# Side-chain changes in a minibinder against Bacteroidales ferritin

This site on a Bacteroidales ferritin posed a mixed chemical problem: a binder had to cover aliphatic and aromatic side chains spread across neighbouring helices while accommodating the charged residues around them. The starting design was a 65-residue minibinder that met this surface with two helices.

Target sequence: MDKRIEYAMNTLINTEIWSTNLYLSLQVYFEGQQLPILASWLSAQAQDNMGKVYQMMNRIYHEGGAVTIHEIRRDIRQWPTPLAALNTLLEHEQYISRQISELHVLCQNTDSSIHSFIKGLYTKRIYVSTVFMELLRILAMEYERRLPCFI

Starting binder: MSSKEKIEKAVEELAKKLAKIKVKIDIFENGEPTESFDELYEKEYKKIKKLLKEIADELDEYEKK

Predicted structure:
């Protein structure tokens, strides 16, 4: 397996595990704010994320690489408002979308099976994340609150 | 246009966009379905619109507190 792709996939695996932890923290926060529909949506995203982690792990094994699981670094789990919590989510989605995009570019010159697999992950992540970010931005603007982090 | 009207239009636009993308992804991954694109699109649109509307309504009720 190409070592640059193996490293980038391991980086993405560990970032997706961190994403799952963030989604669960946001789920707990939104439940505490009596926003159960957002909480339920985040729970579903956490489950889907772990599915992607297993798919990436299996792909690395199939390609003869090694999976590395890192510790999860501590982060702040308190938000003053639901919009601040959604802003944390949006910043994370932008970060991980960039990582997937970089991996997608890296794979374009490699074996077609890895390229096709990463393209699938990229397509699903980018489209859903981008459309959700647009909804949250519209909602923030319509409630006459400007969240500097959303621009 | 009122804030509620702007949000409702945004929900509709996003639901249409998401439904189109979702059906294209499903066809790409699972092959051609027995249903038409328009039939699959309408099913996804209704599900996504309901979800997005419920999220928007939940946040609107929160802001009224």

All structures and binding outcomes here were computed, with no affinity measurements behind them. Each candidate was made from the current lead, the best design up to that point, and only improvements were carried forward. Changes always refer to the binder.

## L59R and E63D

Relative to the starting design, L59R with E63D seemed to strongly disfavor complex formation in the prediction. Binder L59 had rested against target L35, L38 and L139, and binder E63 against target Y143. The candidate could not be placed reliably. Putting a charge among leucines was a plausible cause, though neither change was isolated.

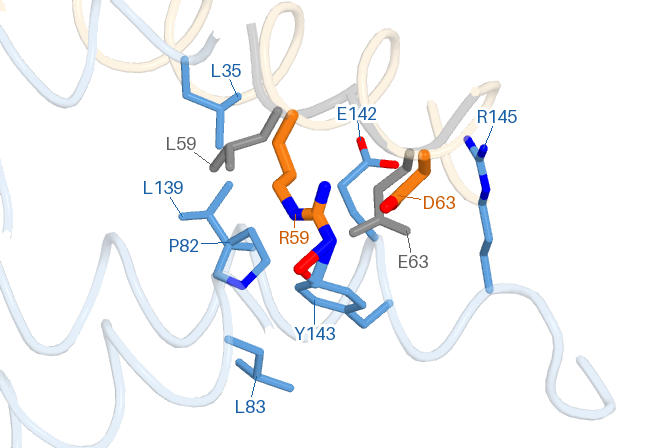
L59R and E63D near target L35, L139 and Y143, with old side chains gray, new ones orange and target residues blue. In every panel, a dashed line is a polar contact in that particular model; the text goes by what most predictions agree on, which may be fewer bonds.

## E58D and D60F

The modelled interaction of the E58D and D60F variant lost much of its strength. Binder E58 had hydrogen-bonded to the backbone of target I37 and L38, and the binder's D60 backbone to target Y143. No dependable arrangement emerged, leaving shorter reach at 58 and added bulk at 60 as possible explanations.

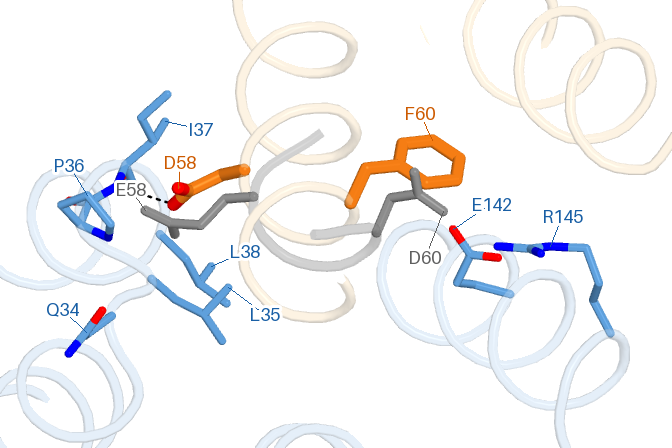
E58D and D60F with target I37, L38, E142 and R145.

## L14A and I48S

When L14A and I48S were introduced, predicted binding improved, and this candidate became the current lead. Binder L14 had touched target V131, E134 and L135; alanine kept only E134. Binder I7 and A10 gained target M141, and binder S3 reached target R145. A smaller side chain may have let the first helix settle differently, although position 48, without lasting target contact, could have contributed indirectly.

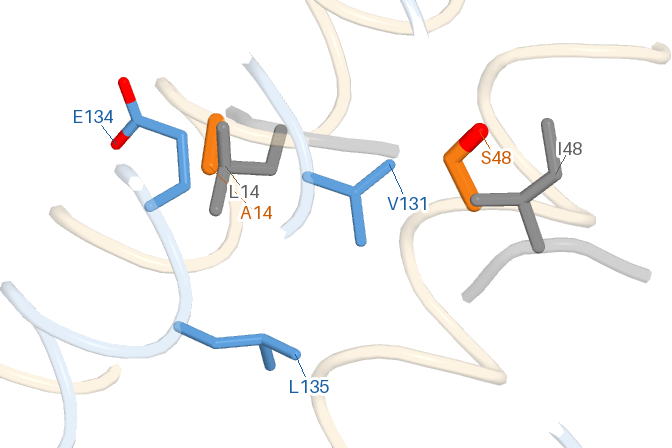
L14A and I48S, with target V131, E134 and L135.

## I25K and Y62E

Relative to the current lead, I25K with Y62E was predicted to disfavor complex formation. Lysine lost isoleucine's contact with target Y127. Glutamate kept target L35 but gave up tyrosine's packing against P82 and hydrogen bond to Q33. Either loss of nonpolar coverage could have mattered.

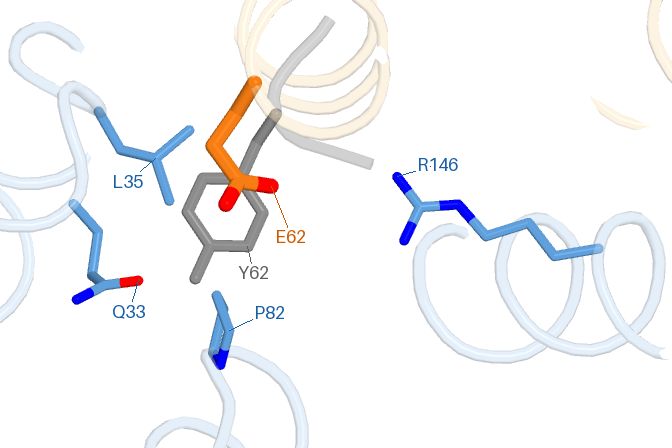
Y62E beside target Q33, L35 and P82.

## L59F and D60E

The computed interaction of the L59F and D60E variant gained greatly in strength, and both changes were kept. Leucine had contacted target L35 and L139, whereas phenylalanine reached P82, L83, L139 and E142. Binder E60 retained a salt bridge to target R145 but lost aspartate's links to R146. Better filling of a hydrophobic recess by the ring seemed the likelier explanation, though it was not tested alone.

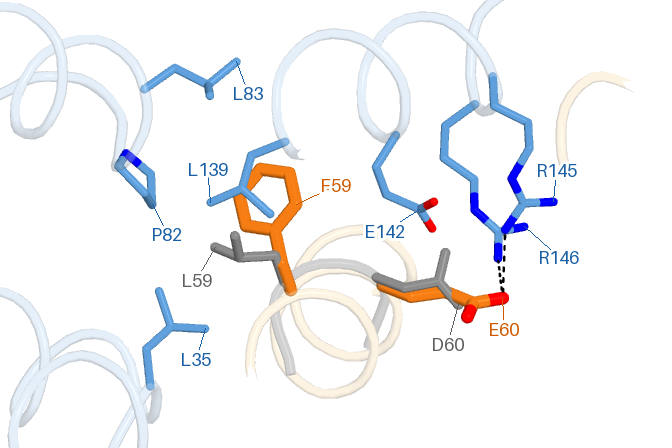
L59F and D60E among target P82, L83, L139 and R145.

## A14L and I25K

With A14L and I25K introduced, predicted binding was greatly weakened. Leucine regained target V131 and L135, but the binder shifted and its I7 lost target M141. Lysine again lacked contact with target Y127. The shift suggested that bulk at 14 displaced the helix, so extra local packing need not help the whole interface.

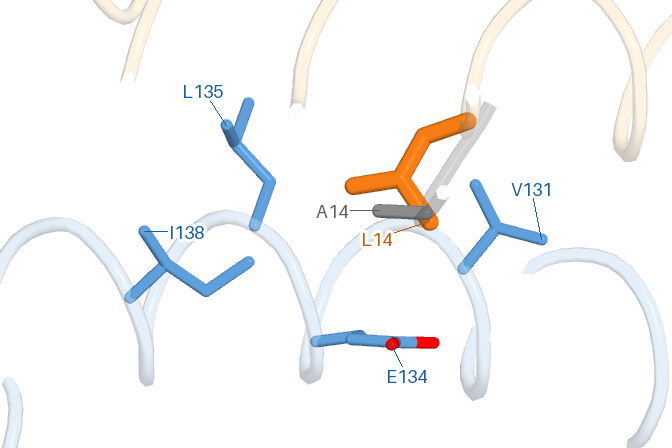
A14L facing target V131, E134 and L135.

## E60R and K65N

E60R with K65N seemed to leave modelled complex formation unaffected, so the current lead stayed. Reversing the charge at 60 exchanged a salt bridge with target R145 for one with E142. Either charge had an attractive and a repulsive neighbour, which may explain the tie. Binder N65 lost lysine's hydrogen bond to target Q34.

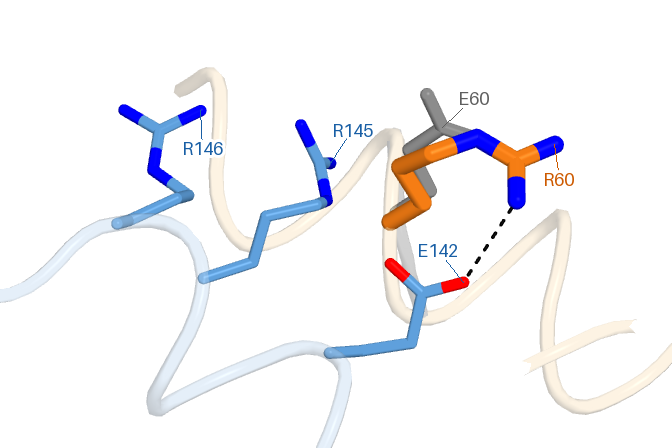
E60R near target E142, R145 and R146.

## E63V

The predicted interaction of the E63V variant gained strength, making it the current lead. Glutamate had leaned on target R146; valine also met E142 and Y143. Nearby, binder F59 left target P82 and gained L135 and I138. This single change earned the credit, perhaps because a compact, uncharged side chain could sit closer to the target's acidic E142.

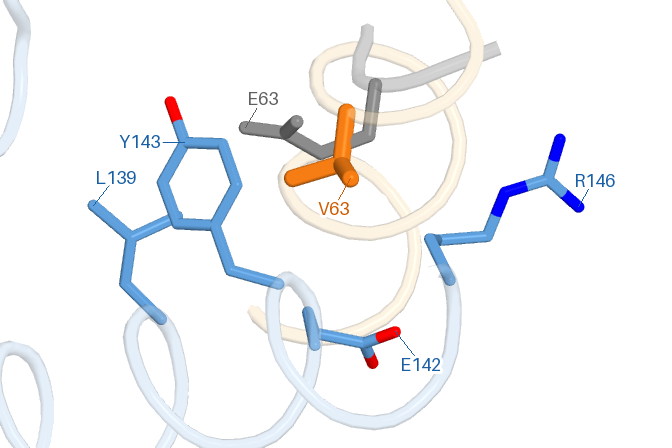
E63V beside target E142, Y143 and R146.

## F28T and K65Y

When F28T and K65Y entered the current lead, computed binding was weakened. Binder F28 had covered target K119, G120 and T123, while threonine only grazed G120. Tyrosine lost the hydrogen bond to target Q34, and binder E29 lost its salt bridge to target K52. These costs could not be separated.

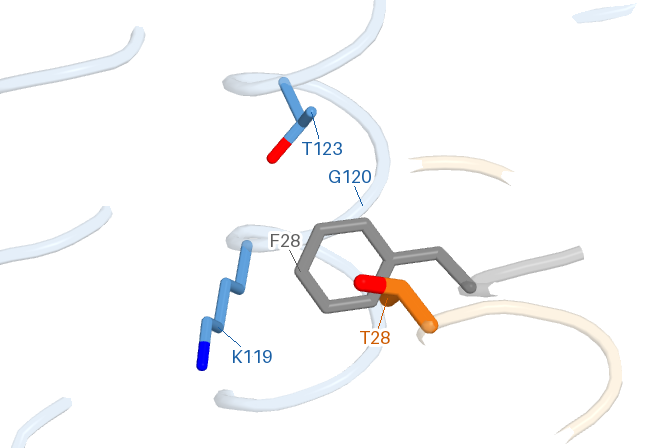
F28T over target K119, G120 and T123.

## I7L and E54Q

Relative to the current lead, I7L with E54Q left predicted complex formation about the same. Leucine kept target M141 and R145 while trading E142 for I138, and glutamine preserved the contact with target I37. Similar side-chain sizes probably sustained the packing.

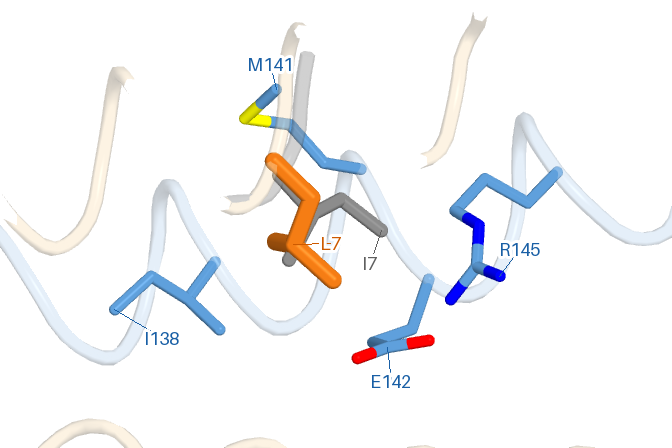
I7L near target I138, M141 and R145.

## I21E and F59L

The modelled interaction of the I21E and F59L variant lost a great deal of strength. Binder I21 had lain against target Y127 and T130, but glutamate merely brushed I126 and Y127. Leucine at 59 kept target L35 and L139 without reaching L38, L135 or I138. Both helices thus lost hydrophobic packing, a likely reason for the large drop.

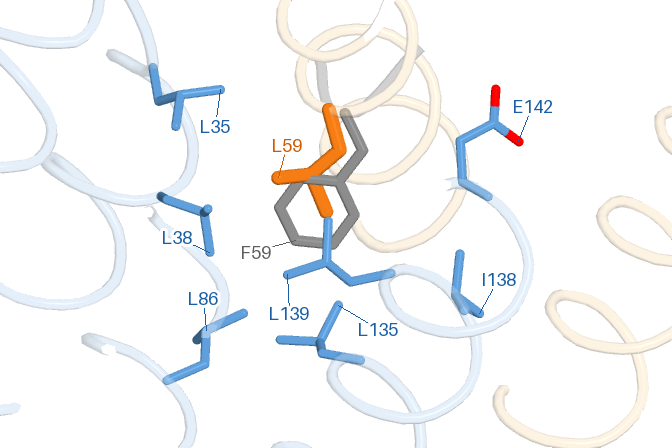
F59L among target L35, L38, L135, I138 and L139.

## I21E and E60D

Introducing I21E with E60D weakened predicted binding. Glutamate at 21 retained target Y127 but lost T130, while aspartate added a salt bridge to target R146. The repeated decline with I21E suggested that this position preferred a nonpolar side chain, although its partner change clouded each case.

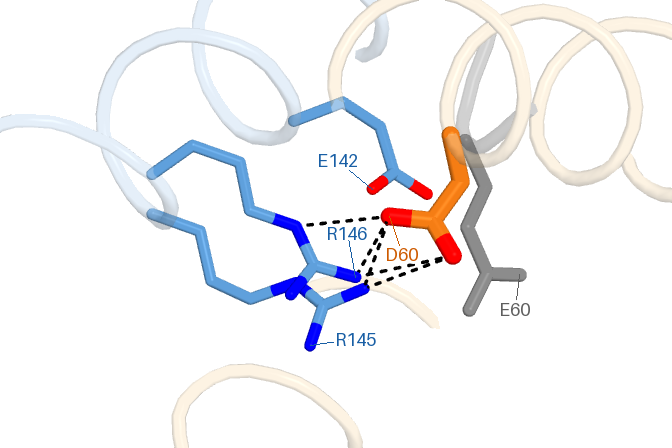
E60D beside target E142, R145 and R146.

## K17E and E58S

K17E with E58S appeared to leave computed complex formation unaffected. Glutamate at 17 touched target T130 but replaced a salt bridge to E134 with like-charge proximity. Serine gave up the hydrogen bonds to the target's I37 and L38 backbone, while binder Y62 regained one to target Q33. The contacts did not readily explain such tolerance.

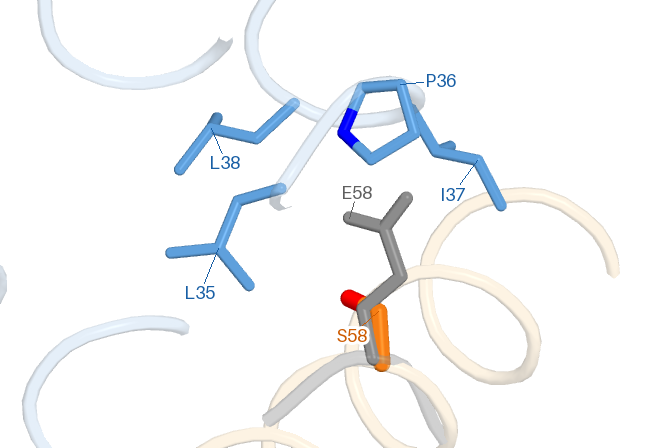
E58S near target L35, P36, I37 and L38.

## K4Q and L18Y

The predicted interaction of the K4Q and L18Y variant was far weaker than that of the current lead. Binder L18 had nestled against target Y127, T130 and V131; tyrosine instead met V128 and F132 as the binder moved. Glutamine lost target R145. The larger ring may not have fitted leucine's space, though its effect was not isolated.

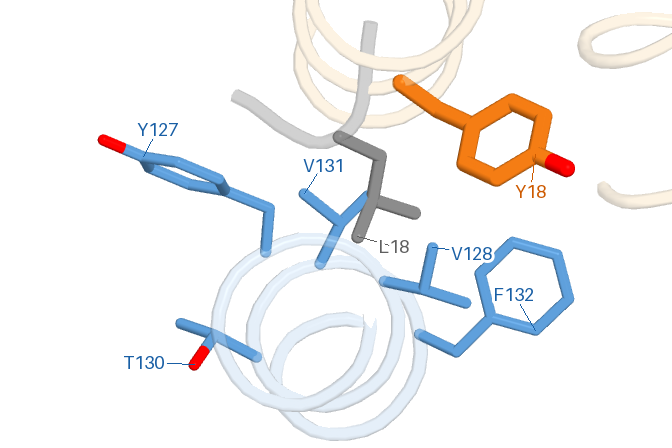
L18Y with target Y127, V128, V131 and F132.

## E54D and E60Q

When E54D and E60Q were introduced, modelled binding was weakened. Aspartate still touched target I37, while glutamine kept target E142 but formed no salt bridge to R145. That bridge had also vanished in the I7L and E54Q candidate without evident penalty, so its loss was an incomplete explanation.

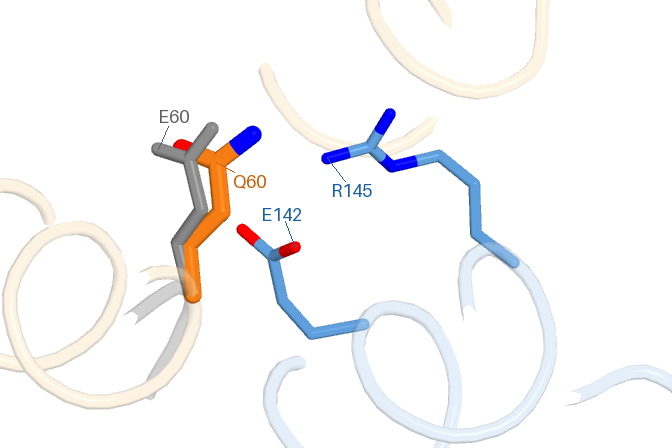
E60Q near target E142 and R145.

## E29R and L51M

Relative to the current lead, E29R with L51M was predicted to disfavor complex formation. Arginine lost glutamate's salt bridge to target K52 and found no lasting partner, whereas methionine preserved packing against target W41. Charge reversal near a lysine was a plausible cost, although binder I55 and F59 also repacked.

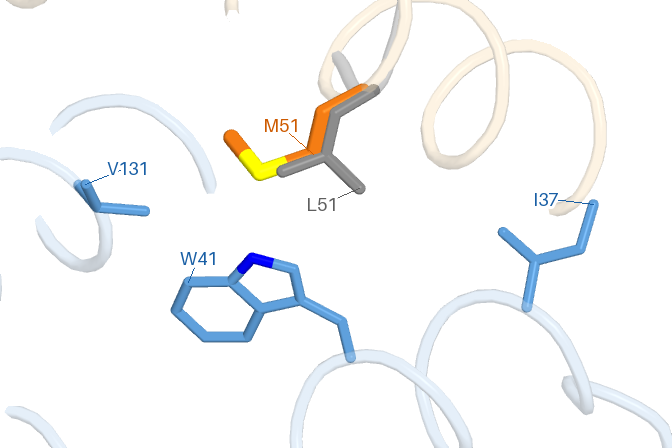
L51M beside target I37, W41 and V131.

## I55W and E58M

The computed interaction of the I55W and E58M variant kept the strength of the current lead without replacing it. Tryptophan retained target I37, L38 and L135 and added W41 and V131. Methionine lay against target L35 and I37 but lacked glutamate's hydrogen bonds. Gain and loss may have cancelled, or both may have been minor.

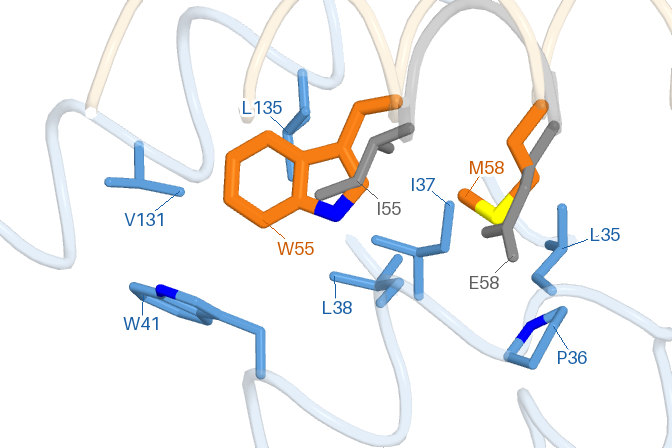
I55W and E58M with target L35, I37, L38 and W41.

## S3K and A14E

With S3K and A14E introduced, predicted binding was sharply weakened. Position 3 moved from target R145 to E142 and Y143, bringing lysine near the like-charged R146. Glutamate at 14 added target V131, and the shifted binder lost its I7 and A10 contacts with target M141. The resemblance to the A14L candidate again suggested crowding at 14.

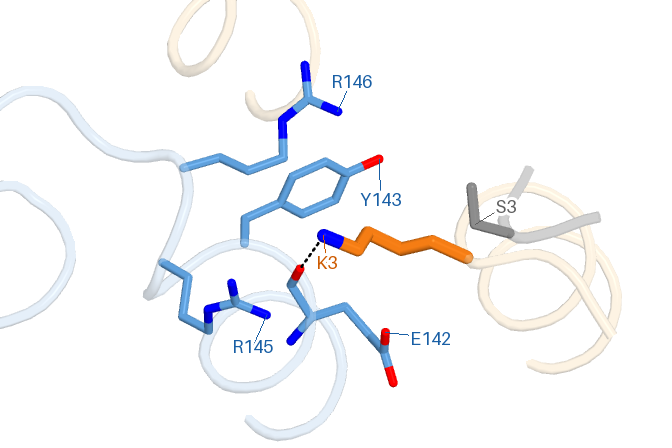
S3K near target E142, Y143, R145 and R146.

## F28Q

F28Q seemed to leave modelled complex formation unaffected and was not kept. Glutamine gave up the ring's contacts with target K119 and G120 but still touched T123 and hydrogen-bonded to it. A polar contact apparently could stand in for aromatic coverage here.

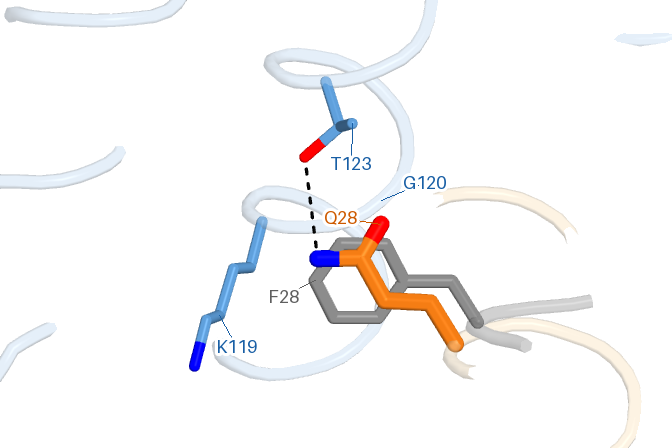
F28Q over target K119, G120 and T123.

## What the predictions favored

The best design carried L14A, I48S, L59F, D60E and E63V. It was predicted to bind far better than the start, with a confidently modelled interface.

Final binder: MSSKEKIEKAVEEAAKKLAKIKVKIDIFENGEPTESFDELYEKEYKKSKKLLKEIADEFEEYVKK

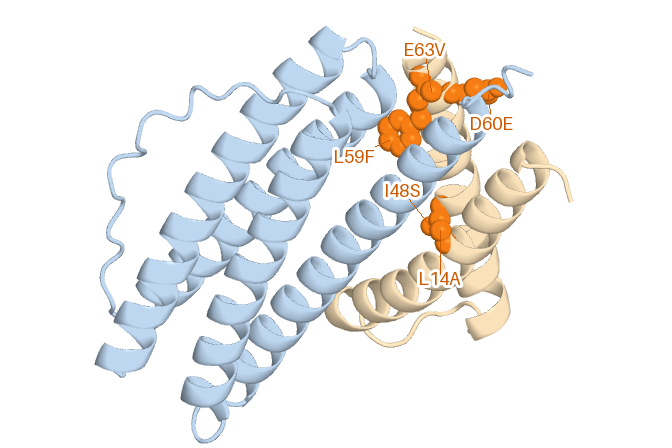
The whole final complex, with the target pale blue, the binder pale orange and side chains that differ from the start as orange spheres.

On the binder's first helix, the predictions favored a small alanine at 14 and aliphatic residues at 18, 21 and 25 around target Y127. On the second, they favored phenylalanine at 59 among the target's leucines, supported by a hydrophobic residue at 55, and valine at 63 against target E142 and Y143. Tyrosine at 62 and glutamate at 29 also appeared worth retaining. Apart from valine at 63, these preferences were inferred from paired changes.

There was more freedom elsewhere in the binder: position 28 accepted glutamine, 60 took either charge, and 58 tolerated serine or methionine in the pairs tried. The predictions argued against enlarging 14 or 18, and against placing charges at 21, 25 or 59, where the target offered largely nonpolar surface.